# Reading antibody mutations against ribosomal protein bL12

The target is large ribosomal subunit protein bL12 from Bacillota: MASEKVTSILEEIKGLSVIELFDLEKAIEEEFGVSAAAVAVSAGAGAGAGAAAAEQTEFTVMLKSFGDSKMGVIKAVKDVLGMGLKEAKELVEKAPVALKENVSKEEADALVAKLADCGGEIEVK

The starting antibody Fv, numbered sequentially along each chain: VH: QVQLQQSGSELVRPGASVKLSCKASGYTSKSYTDHWVKQRPGQGLEWIGTIYHNIKRGYYDEKFKNKATLTVDTSSSTAFMQLSSLTSEDSAVYFCTRTPIRGDIPLRFAYWGQGTLVTVSA VL: QAVVTQESALTTSPGETVTLTCRSSTGAVTTSDSFNWVQEKPDHFFTGLIGDTTNRVPGVPARFSGSLIGHKAALTITGAQTEDESVYFCALSLIPHAVFGGGTKLTVL

Computed backbone of the complex, before any changes:
């Protein structure tokens, strides 16, 4: 059974606009240090937010930039993808570019670590 | 040259959490990595985890996956480590250390903070 | 489960050349995996010496050099000085992880 305090808070929440509800969600995240990305998607109810997506099982590792470490990133790509130095150089110079597609989360995380360690800016999609 | 200043010592009770900080100065690049290391008296160094600032992603040793959480605030050049559910086993000096990217060579563990003593006492 | 092994202690004299070693229980090491050397002076004063197996950190005296023979790393101090009396740790980088050795206490008498 909800307390009188909880019931009062619920009534005030019912009166909030969509913008105010979003602001409340953000304030709660900040105050309690929790991520509510799935909740924020749900709180965007006017947009008909999709159900929280099923856990993604295949990922694409994107090189966004080689930054100030072009040769280090080229060497890392060569080793990680098992290609020749010339091929790795050509691929890295095409950034932003997909390095590997349809990989598991674990494989993506390992690739990301090795490439980021050499200064690459990496994105996982 | 990079200087790492760590937060002050902590005296806490079992079951509590603490958040340690490590602030860098003299460094504005986003191309670096922060590591956290534990040293107990009479023991060697244990690597806790690494956070890559360029992707804001942390990686942890298996022993610390449920103990430590690494975060960064790039705007203040500050790295954080939160230790949760503290026990006497967590009493140690904790160091942050930074790997700058210089040219194409990552100089791993080049710069060290002064350490933060955490004492967990009933 | 890599284990990194160092000599527990070594003694040298001022002016002598001394070599510290560091080895791993793992087999092959990739080019993204490397050995690194760190000096600990009294009161937990740590400084990096060598990164990526052979590369001296800026500001580190030239008497410190690093090398790799197989899966074994070496830190050589050519012409040891009394201020080199310290504990030296090596770390193996097995990206994204790292493993520290137990440290070598170097005494300079």
């Amino acid at each position: 059974m909800a307390s009188e305090k909880v019931t009062s808070i619920l009534e005030e929440i019912k009166g909030l606009s969509v913008i105010e509800l979003f602001d409340l969600e953000k304030a709660i995240e900040e105050e309690f240090g929790v991520s509510a990305a799935a909740v924020a998607v749900s709180a965007g109810a006017g947009a008909g937010a999709g159900a929280a997506a099923a856990e993604q099982t295949e990922f694409t590792v994107m090189l966004k930039s080689f930054g100030d470490s072009k040769m280090g990133v080229i060497k890392a790509v060569k080793d990680v993808l098992g290609m020749g130095l010339k091929e790795a150089k050509e691929l890295v110079e095409k950034a932003p570019v997909a390095l590997k597609e349809n990989v598991s989360k674990e494989e993506a995380d390992a690739l990301v670590a090795k490439l980021a360690d050499c200064g690459g800016e990496i994105e996982v999609k | 040259q990079v200087q790492l200043q760590q937060s002050g010592s902590e005296l806490v009770r079992p079951g509590a959490s603490v958040k340690l900080s490590c602030k860098a100065s003299g460094y504005t690049s986003k191309s670096y990595t922060d590591h956290w290391v534990k040293q107990r008296p009479g023991q060697g160094l244990e690597w806790i985890g690494t956070i890559y600032h360029n992707i804001k992603r942390g990686y942890y040793d298996e022993k610390f996956k449920n103990k430590a959480t690494l975060t960064v605030d790039t705007s203040s050049s500050t790295a954080f480590m939160q230790l949760s559910s503290l026990t006497s086993e967590d009493s140690a000096v904790y160091f942050c250390t930074r790997t700058p990217i210089r040219g194409d060579i990552p100089l791993r563990f080049a710069y060290w903070g002064q350490g933060t003593l955490v004492t967990v006492s009933a | 489960q890599a284990v990194v092994t160092q000599e527990s202690a070594l003694t040298t004299s001022p002016g002598e050349t001394v070599t510290l070693t560091c080895r791993s229980s793992t087999g092959a090491v990739t080019t993204s995996d490397s050995f690194n050397w760190v000096q600990e002076k009294p009161d937990h004063f740590f400084t990096g010496l060598i990164g990526d197996t052979t590369n001296r950190v800026p500001g580190v005296p030239a008497r410190f050099s690093g090398s790799l023979i197989g899966h074994k790393a070496a830190l050589t101090i050519t012409g040891a000085q009394t201020e080199d009396e310290s504990v030296y740790f090596c770390a193996l980088s097995l990206i994204p992880h790292a493993v520290f050795g137990g440290g070598t206490k170097l005494t300079v008498l």

All structures and effects on binding described here come from computation, not experiment.

## VH D104Y

Problem: Is binding predicted to be tighter or looser after VH D104Y?

Solution: Far looser. In CDR-H3, VH Asp104 lies against target Ser69, Met71 and Gly72 and hydrogen-bonds to the backbone of Lys70, Met71 and Gly72, where a helix begins. A small carboxylate suits the exposed amides of a helix start, and a bulky tyrosine probably cannot replace it. The variant has no reliable pose, so the starting design stays.

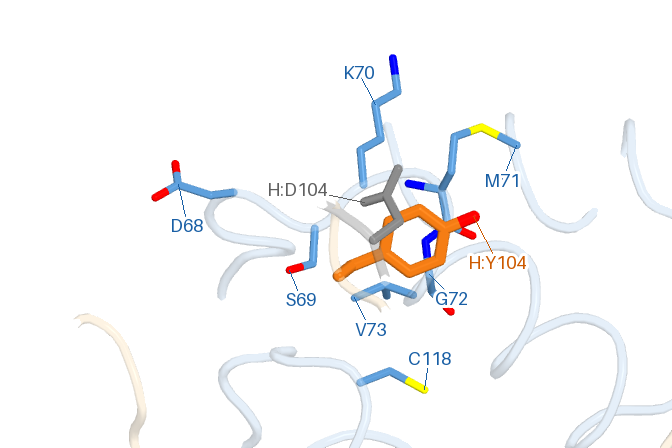
VH D104Y overlaid on the earlier pose near target Ser69 to Gly72, with the old side chain gray, the new one orange and target residues blue. These views use one predicted model apiece and draw its polar contacts as dashes; the description keeps to bonds found in a majority of the models.

## VH Y59E

Problem: Would the VH Y59E variant be expected to lose its grip?

Solution: Yes, its predicted grip loosens greatly. VH Tyr59, in CDR-H2, rests on target Ala113 and hydrogen-bonds to the backbone of Asp109. Glutamate cannot be placed with confidence, but it likely gives up the ring's cover of that helix surface. The mutation is dropped.

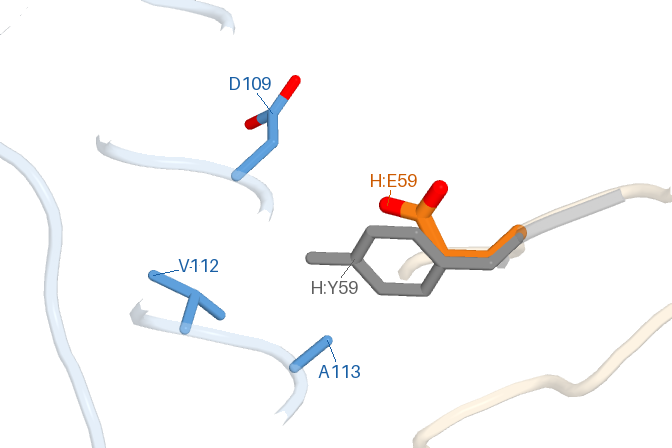
VH Y59E overlaid on the earlier pose, beside target Asp109, Val112 and Ala113.

## VH R57H

Problem: Does the modelled VH R57H variant bind more tightly than the best design so far?

Solution: No, much less tightly. VH Arg57 forms a salt bridge from CDR-H2 to target Asp109. Histidine is shorter and mostly uncharged, so it presumably cannot keep that pairing, though the variant's pose is uncertain. Arginine stays.

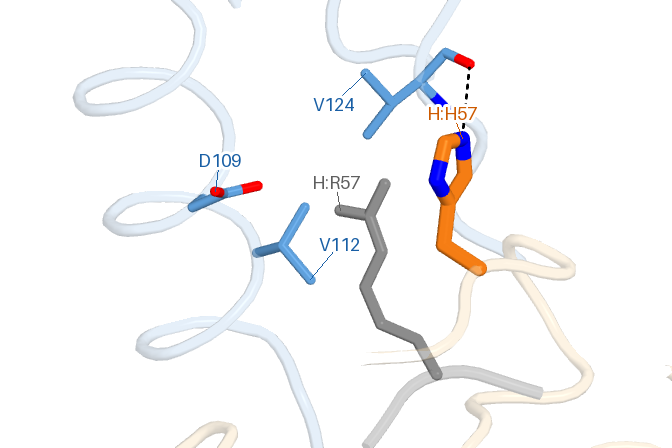
VH R57H with target Asp109, Val112 and Val124.

## VH P106G

Problem: Tighter or looser predicted binding after VH P106G?

Solution: Much looser. VH Pro106 only grazes target Asp117, and the variant yields no dependable pose, so contacts do not explain the loss. Proline restricts the backbone, and it may hold CDR-H3 in a useful shape. It is retained.

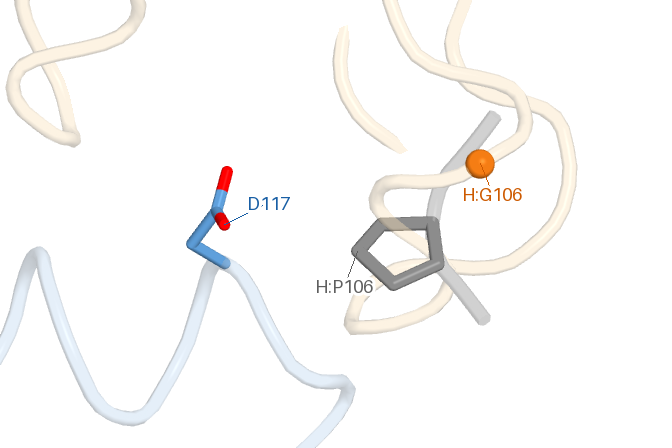
VH P106G overlaid on the earlier pose, near target Asp117.

## VH N54M

Problem: If the VH N54M variant were made, would it lose grip on the target?

Solution: Yes, its grip is predicted to loosen. VH Asn54, in CDR-H2, touches target Ala116 and hydrogen-bonds to the backbone of Gly120. Methionine has no trustworthy placement, but it lacks the amide that probably suits this exposed loop. Asparagine is kept.

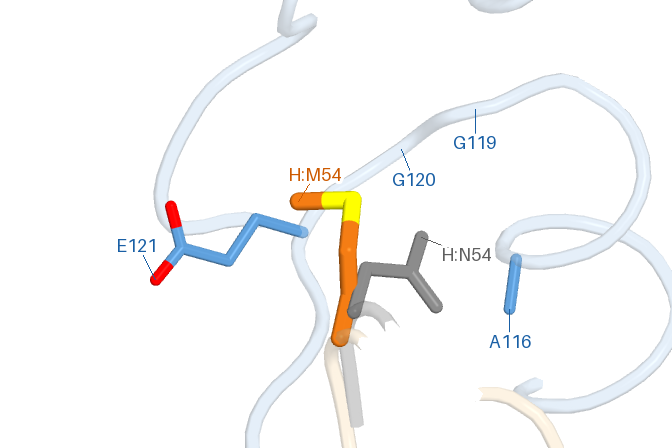
VH N54M with target Ala116, Gly119, Gly120 and Glu121.

## VH Y59D

Problem: Is VH Y59D predicted to bind more tightly than the best design so far?

Solution: No, less tightly, though the loss is milder than with glutamate. Aspartate also removes the ring that lies on target Ala113, and it may be too short to reach the Asp109 backbone. With neither acidic variant confidently placed, their difference is unexplained. Tyrosine remains.

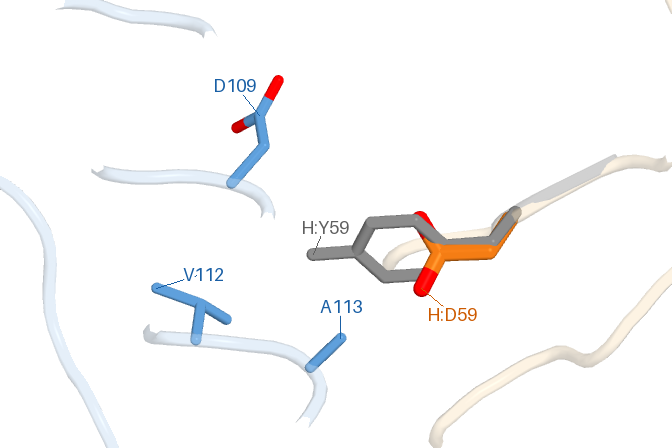
VH Y59D overlaid on the earlier pose, beside target Asp109, Val112 and Ala113.

## VH Y59R

Problem: Should we expect tighter or looser binding after VH Y59R?

Solution: Far looser in the prediction, with no settled pose. A positive charge might seem to suit nearby target Asp109, yet both signs of charge now fare poorly here. The likelier need is tyrosine's uncharged, flat surface against target Ala113. Arginine is set aside.

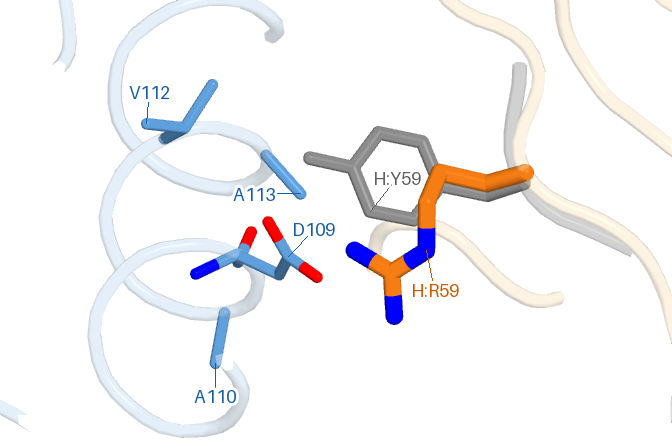
VH Y59R overlaid on the earlier pose, beside target Asp109, Ala110, Val112 and Ala113.

## VH R108F

Problem: Would the VH R108F variant lose grip in the model?

Solution: Yes, by a wide margin. VH Arg108, in CDR-H3, makes a salt bridge with target Asp117. The variant's arrangement is unresolved, but phenylalanine would leave that carboxylate without its positive partner, a plausible cause. Arginine stays.

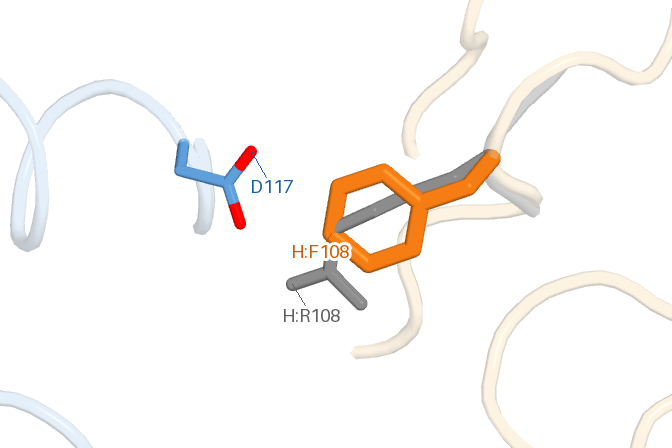
VH R108F overlaid on the earlier pose, near target Asp117.

## VH D104H

Problem: Is VH D104H computed to bind more tightly than the best design so far?

Solution: No, far less tightly, and no credible pose emerges. Histidine can form hydrogen bonds, but it is larger than aspartate and lacks its negative charge. Like tyrosine, it seems a poor match for the backbone of target Lys70 to Gly72. The starting design still leads.

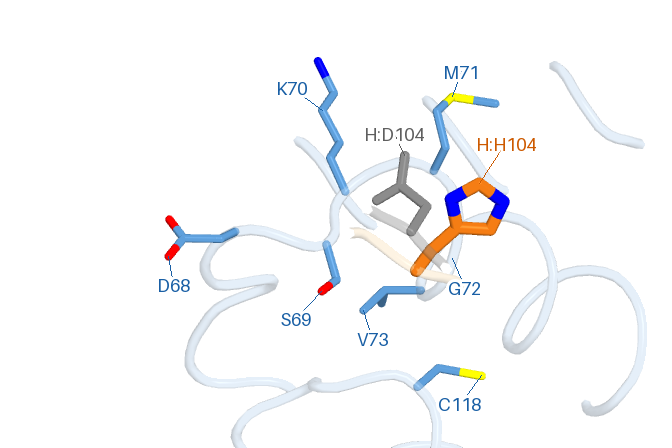
VH D104H overlaid on the earlier pose, near target Ser69 to Gly72.

## VH I101F

Problem: Tighter or looser modelled binding after VH I101F?

Solution: Much tighter. In CDR-H3, VH Ile101 touches target Cys118, while Phe101 covers both Cys118 and Gly119. Glycine has no side chain, so a flat ring can plausibly settle close to the loop there.

Other contacts shift too. VH Asn54 gains a backbone-to-backbone hydrogen bond with target Ile122, and VH Arg57 now leans on target Val112, while VL Ile95 loses touch with target Ala113 and Lys114. The gain may therefore reflect a broader reseating. This variant becomes the best design so far.

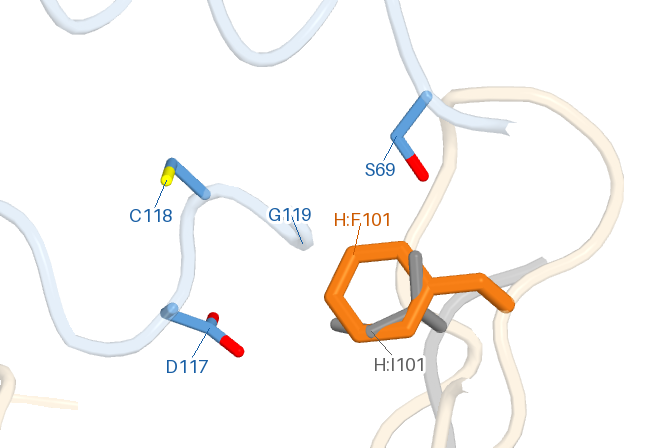
VH I101F with target Ser69, Asp117, Cys118 and Gly119.

## VH D104N

Problem: With VH Phe101 in place, would adding VH D104N be expected to cost grip?

Solution: Yes, a great deal. VH Asp104 still nestles against target Ser69, Met71 and Gly72, although its backbone-directed hydrogen bonds do not register in the current model. Asparagine is nearly the same size, yet gives no convincing pose. Bulk alone cannot explain the three losses here, which suggests that the carboxylate matters. Aspartate is retained.

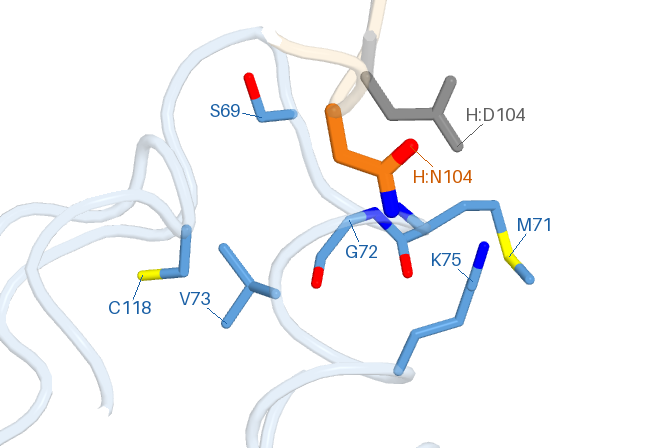
VH D104N overlaid on the earlier pose, near target Ser69, Met71 and Gly72.

## VH P106V

Problem: Does VH P106V bind more tightly than the best design so far, according to the prediction?

Solution: No, much less tightly, and its pose is unclear. Valine supplies a small nonpolar side chain, as proline does, yet fares poorly like glycine. The faint contact of VH Pro106 with target Asp117 explains little, so loop shape remains the likelier reason. Proline stays.

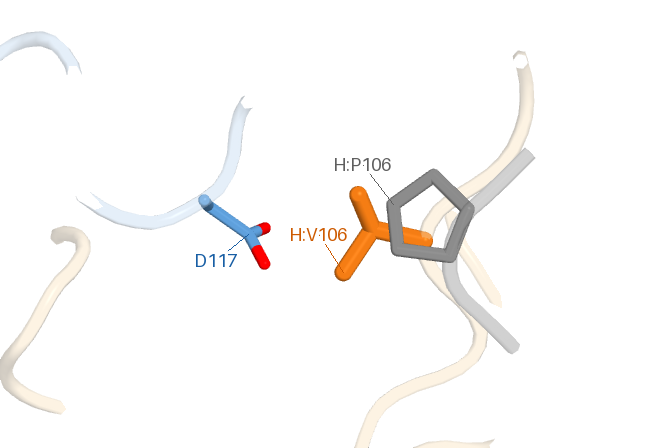
VH P106V overlaid on the earlier pose, near target Asp117.

## VH F101E

Problem: Is predicted binding tighter or looser after VH F101E?

Solution: Far looser. The ring lying on target Cys118 and Gly119 is gone, and glutamate finds no well-defined placement. Both isoleucine and phenylalanine do better, suggesting that this patch prefers nonpolar cover. Nearby target Asp117 may also repel an acid. Phenylalanine is carried forward.

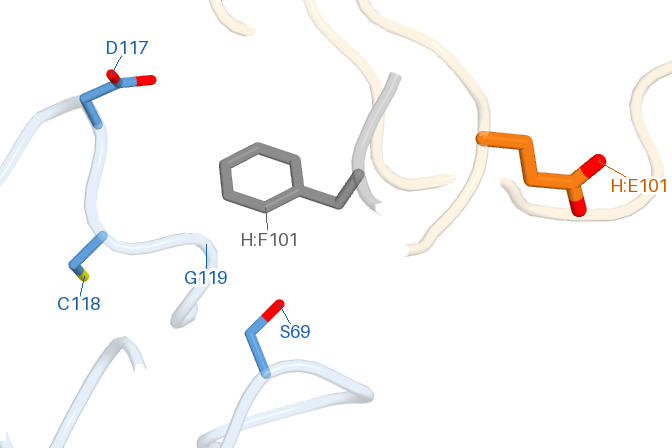
VH F101E overlaid on the earlier pose, near target Asp117, Cys118 and Gly119.

## VH T33S

Problem: If the VH T33S variant were made, would it lose grip?

Solution: No, its grip is predicted to tighten. VH Thr33, in CDR-H1, just brushes target Asp117, and serine makes no consistent target contact. The new contacts come from VH Ser31, which now touches target Gly119 and hydrogen-bonds to its backbone. Removing a methyl group may let CDR-H1 settle closer. The mutation joins VH I101F in the best design so far.

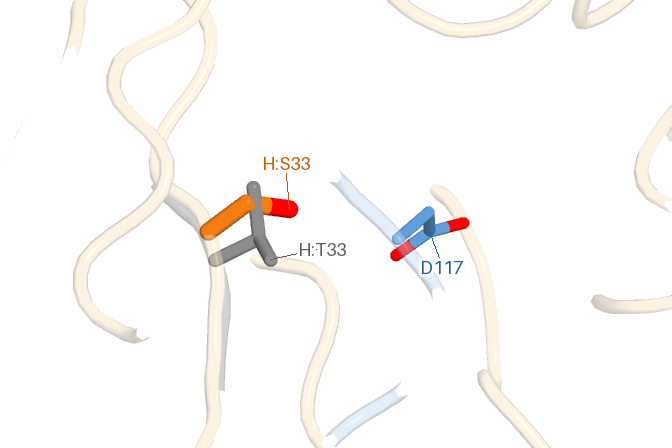
VH T33S near target Asp117.

## VL P96W

Problem: Is VL P96W expected to bind more tightly than the best design so far?

Solution: No, far less tightly. VL Pro96, in CDR-L3, sits against target Ala113. Tryptophan might crowd that helix or alter the loop's shape, and without a reliable pose we cannot tell which. Proline is kept.

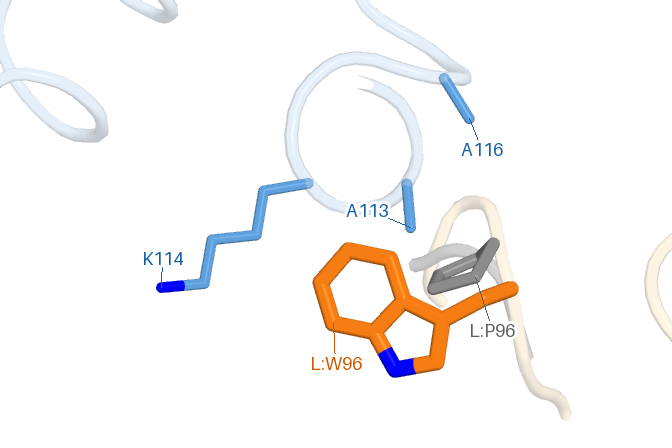
VL P96W overlaid on the earlier pose, beside target Ala113, Lys114 and Ala116.

## What this target wants from a binder

The best design overall carries VH I101F+T33S. It has a confidently modelled interface and is predicted to bind far more tightly than the start.

Its sequence is: VH: QVQLQQSGSELVRPGASVKLSCKASGYTSKSYSDHWVKQRPGQGLEWIGTIYHNIKRGYYDEKFKNKATLTVDTSSSTAFMQLSSLTSEDSAVYFCTRTPFRGDIPLRFAYWGQGTLVTVSA VL: QAVVTQESALTTSPGETVTLTCRSSTGAVTTSDSFNWVQEKPDHFFTGLIGDTTNRVPGVPARFSGSLIGHKAALTITGAQTEDESVYFCALSLIPHAVFGGGTKLTVL

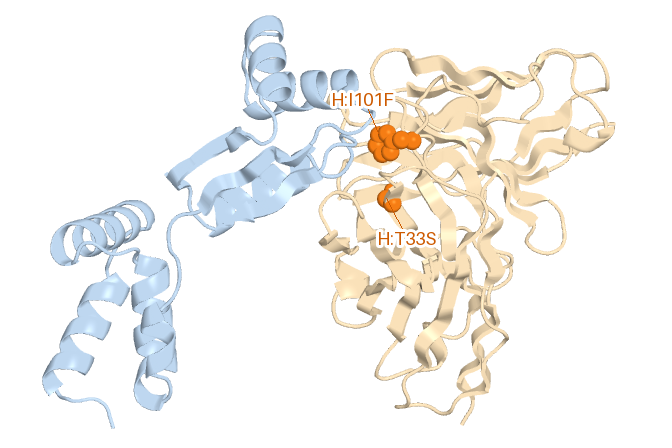
The final complex, with the target pale blue, the binder pale orange and side chains that differ from the start as orange spheres.

The predictions favor charge at three sites: VH Arg57 paired with target Asp109, VH Arg108 paired with target Asp117, and VH Asp104 hydrogen-bonded to the backbone of target Lys70 to Gly72.

They favor aromatic rings at VH Tyr59, over target Ala113, and VH Phe101, over target Asp117 to Gly119. Small polar residues suit the exposed backbone nearby, with VH Asn54 at target Ala116, Gly120 and Ile122, and VH Ser31 at target Gly119. Serine at VH 33 appears to help indirectly.

Other contacts in the final model are untested by mutation. VH Tyr52 and VL Ile95 meet target Ala116 and Asp117, and VH Ile55 meets target Val112, Ala116 and Ile122. The VH Gly103 backbone hydrogen-bonds to target Ser69, and VL Thr31 to target Asp79.

The predictions argue against removing the three charges, putting a charge at VH 59 or an acid at VH 101, and trading the amide at VH 54 for methionine. They also favor leaving VH Pro106 and VL Pro96 in place, modest as their contacts look.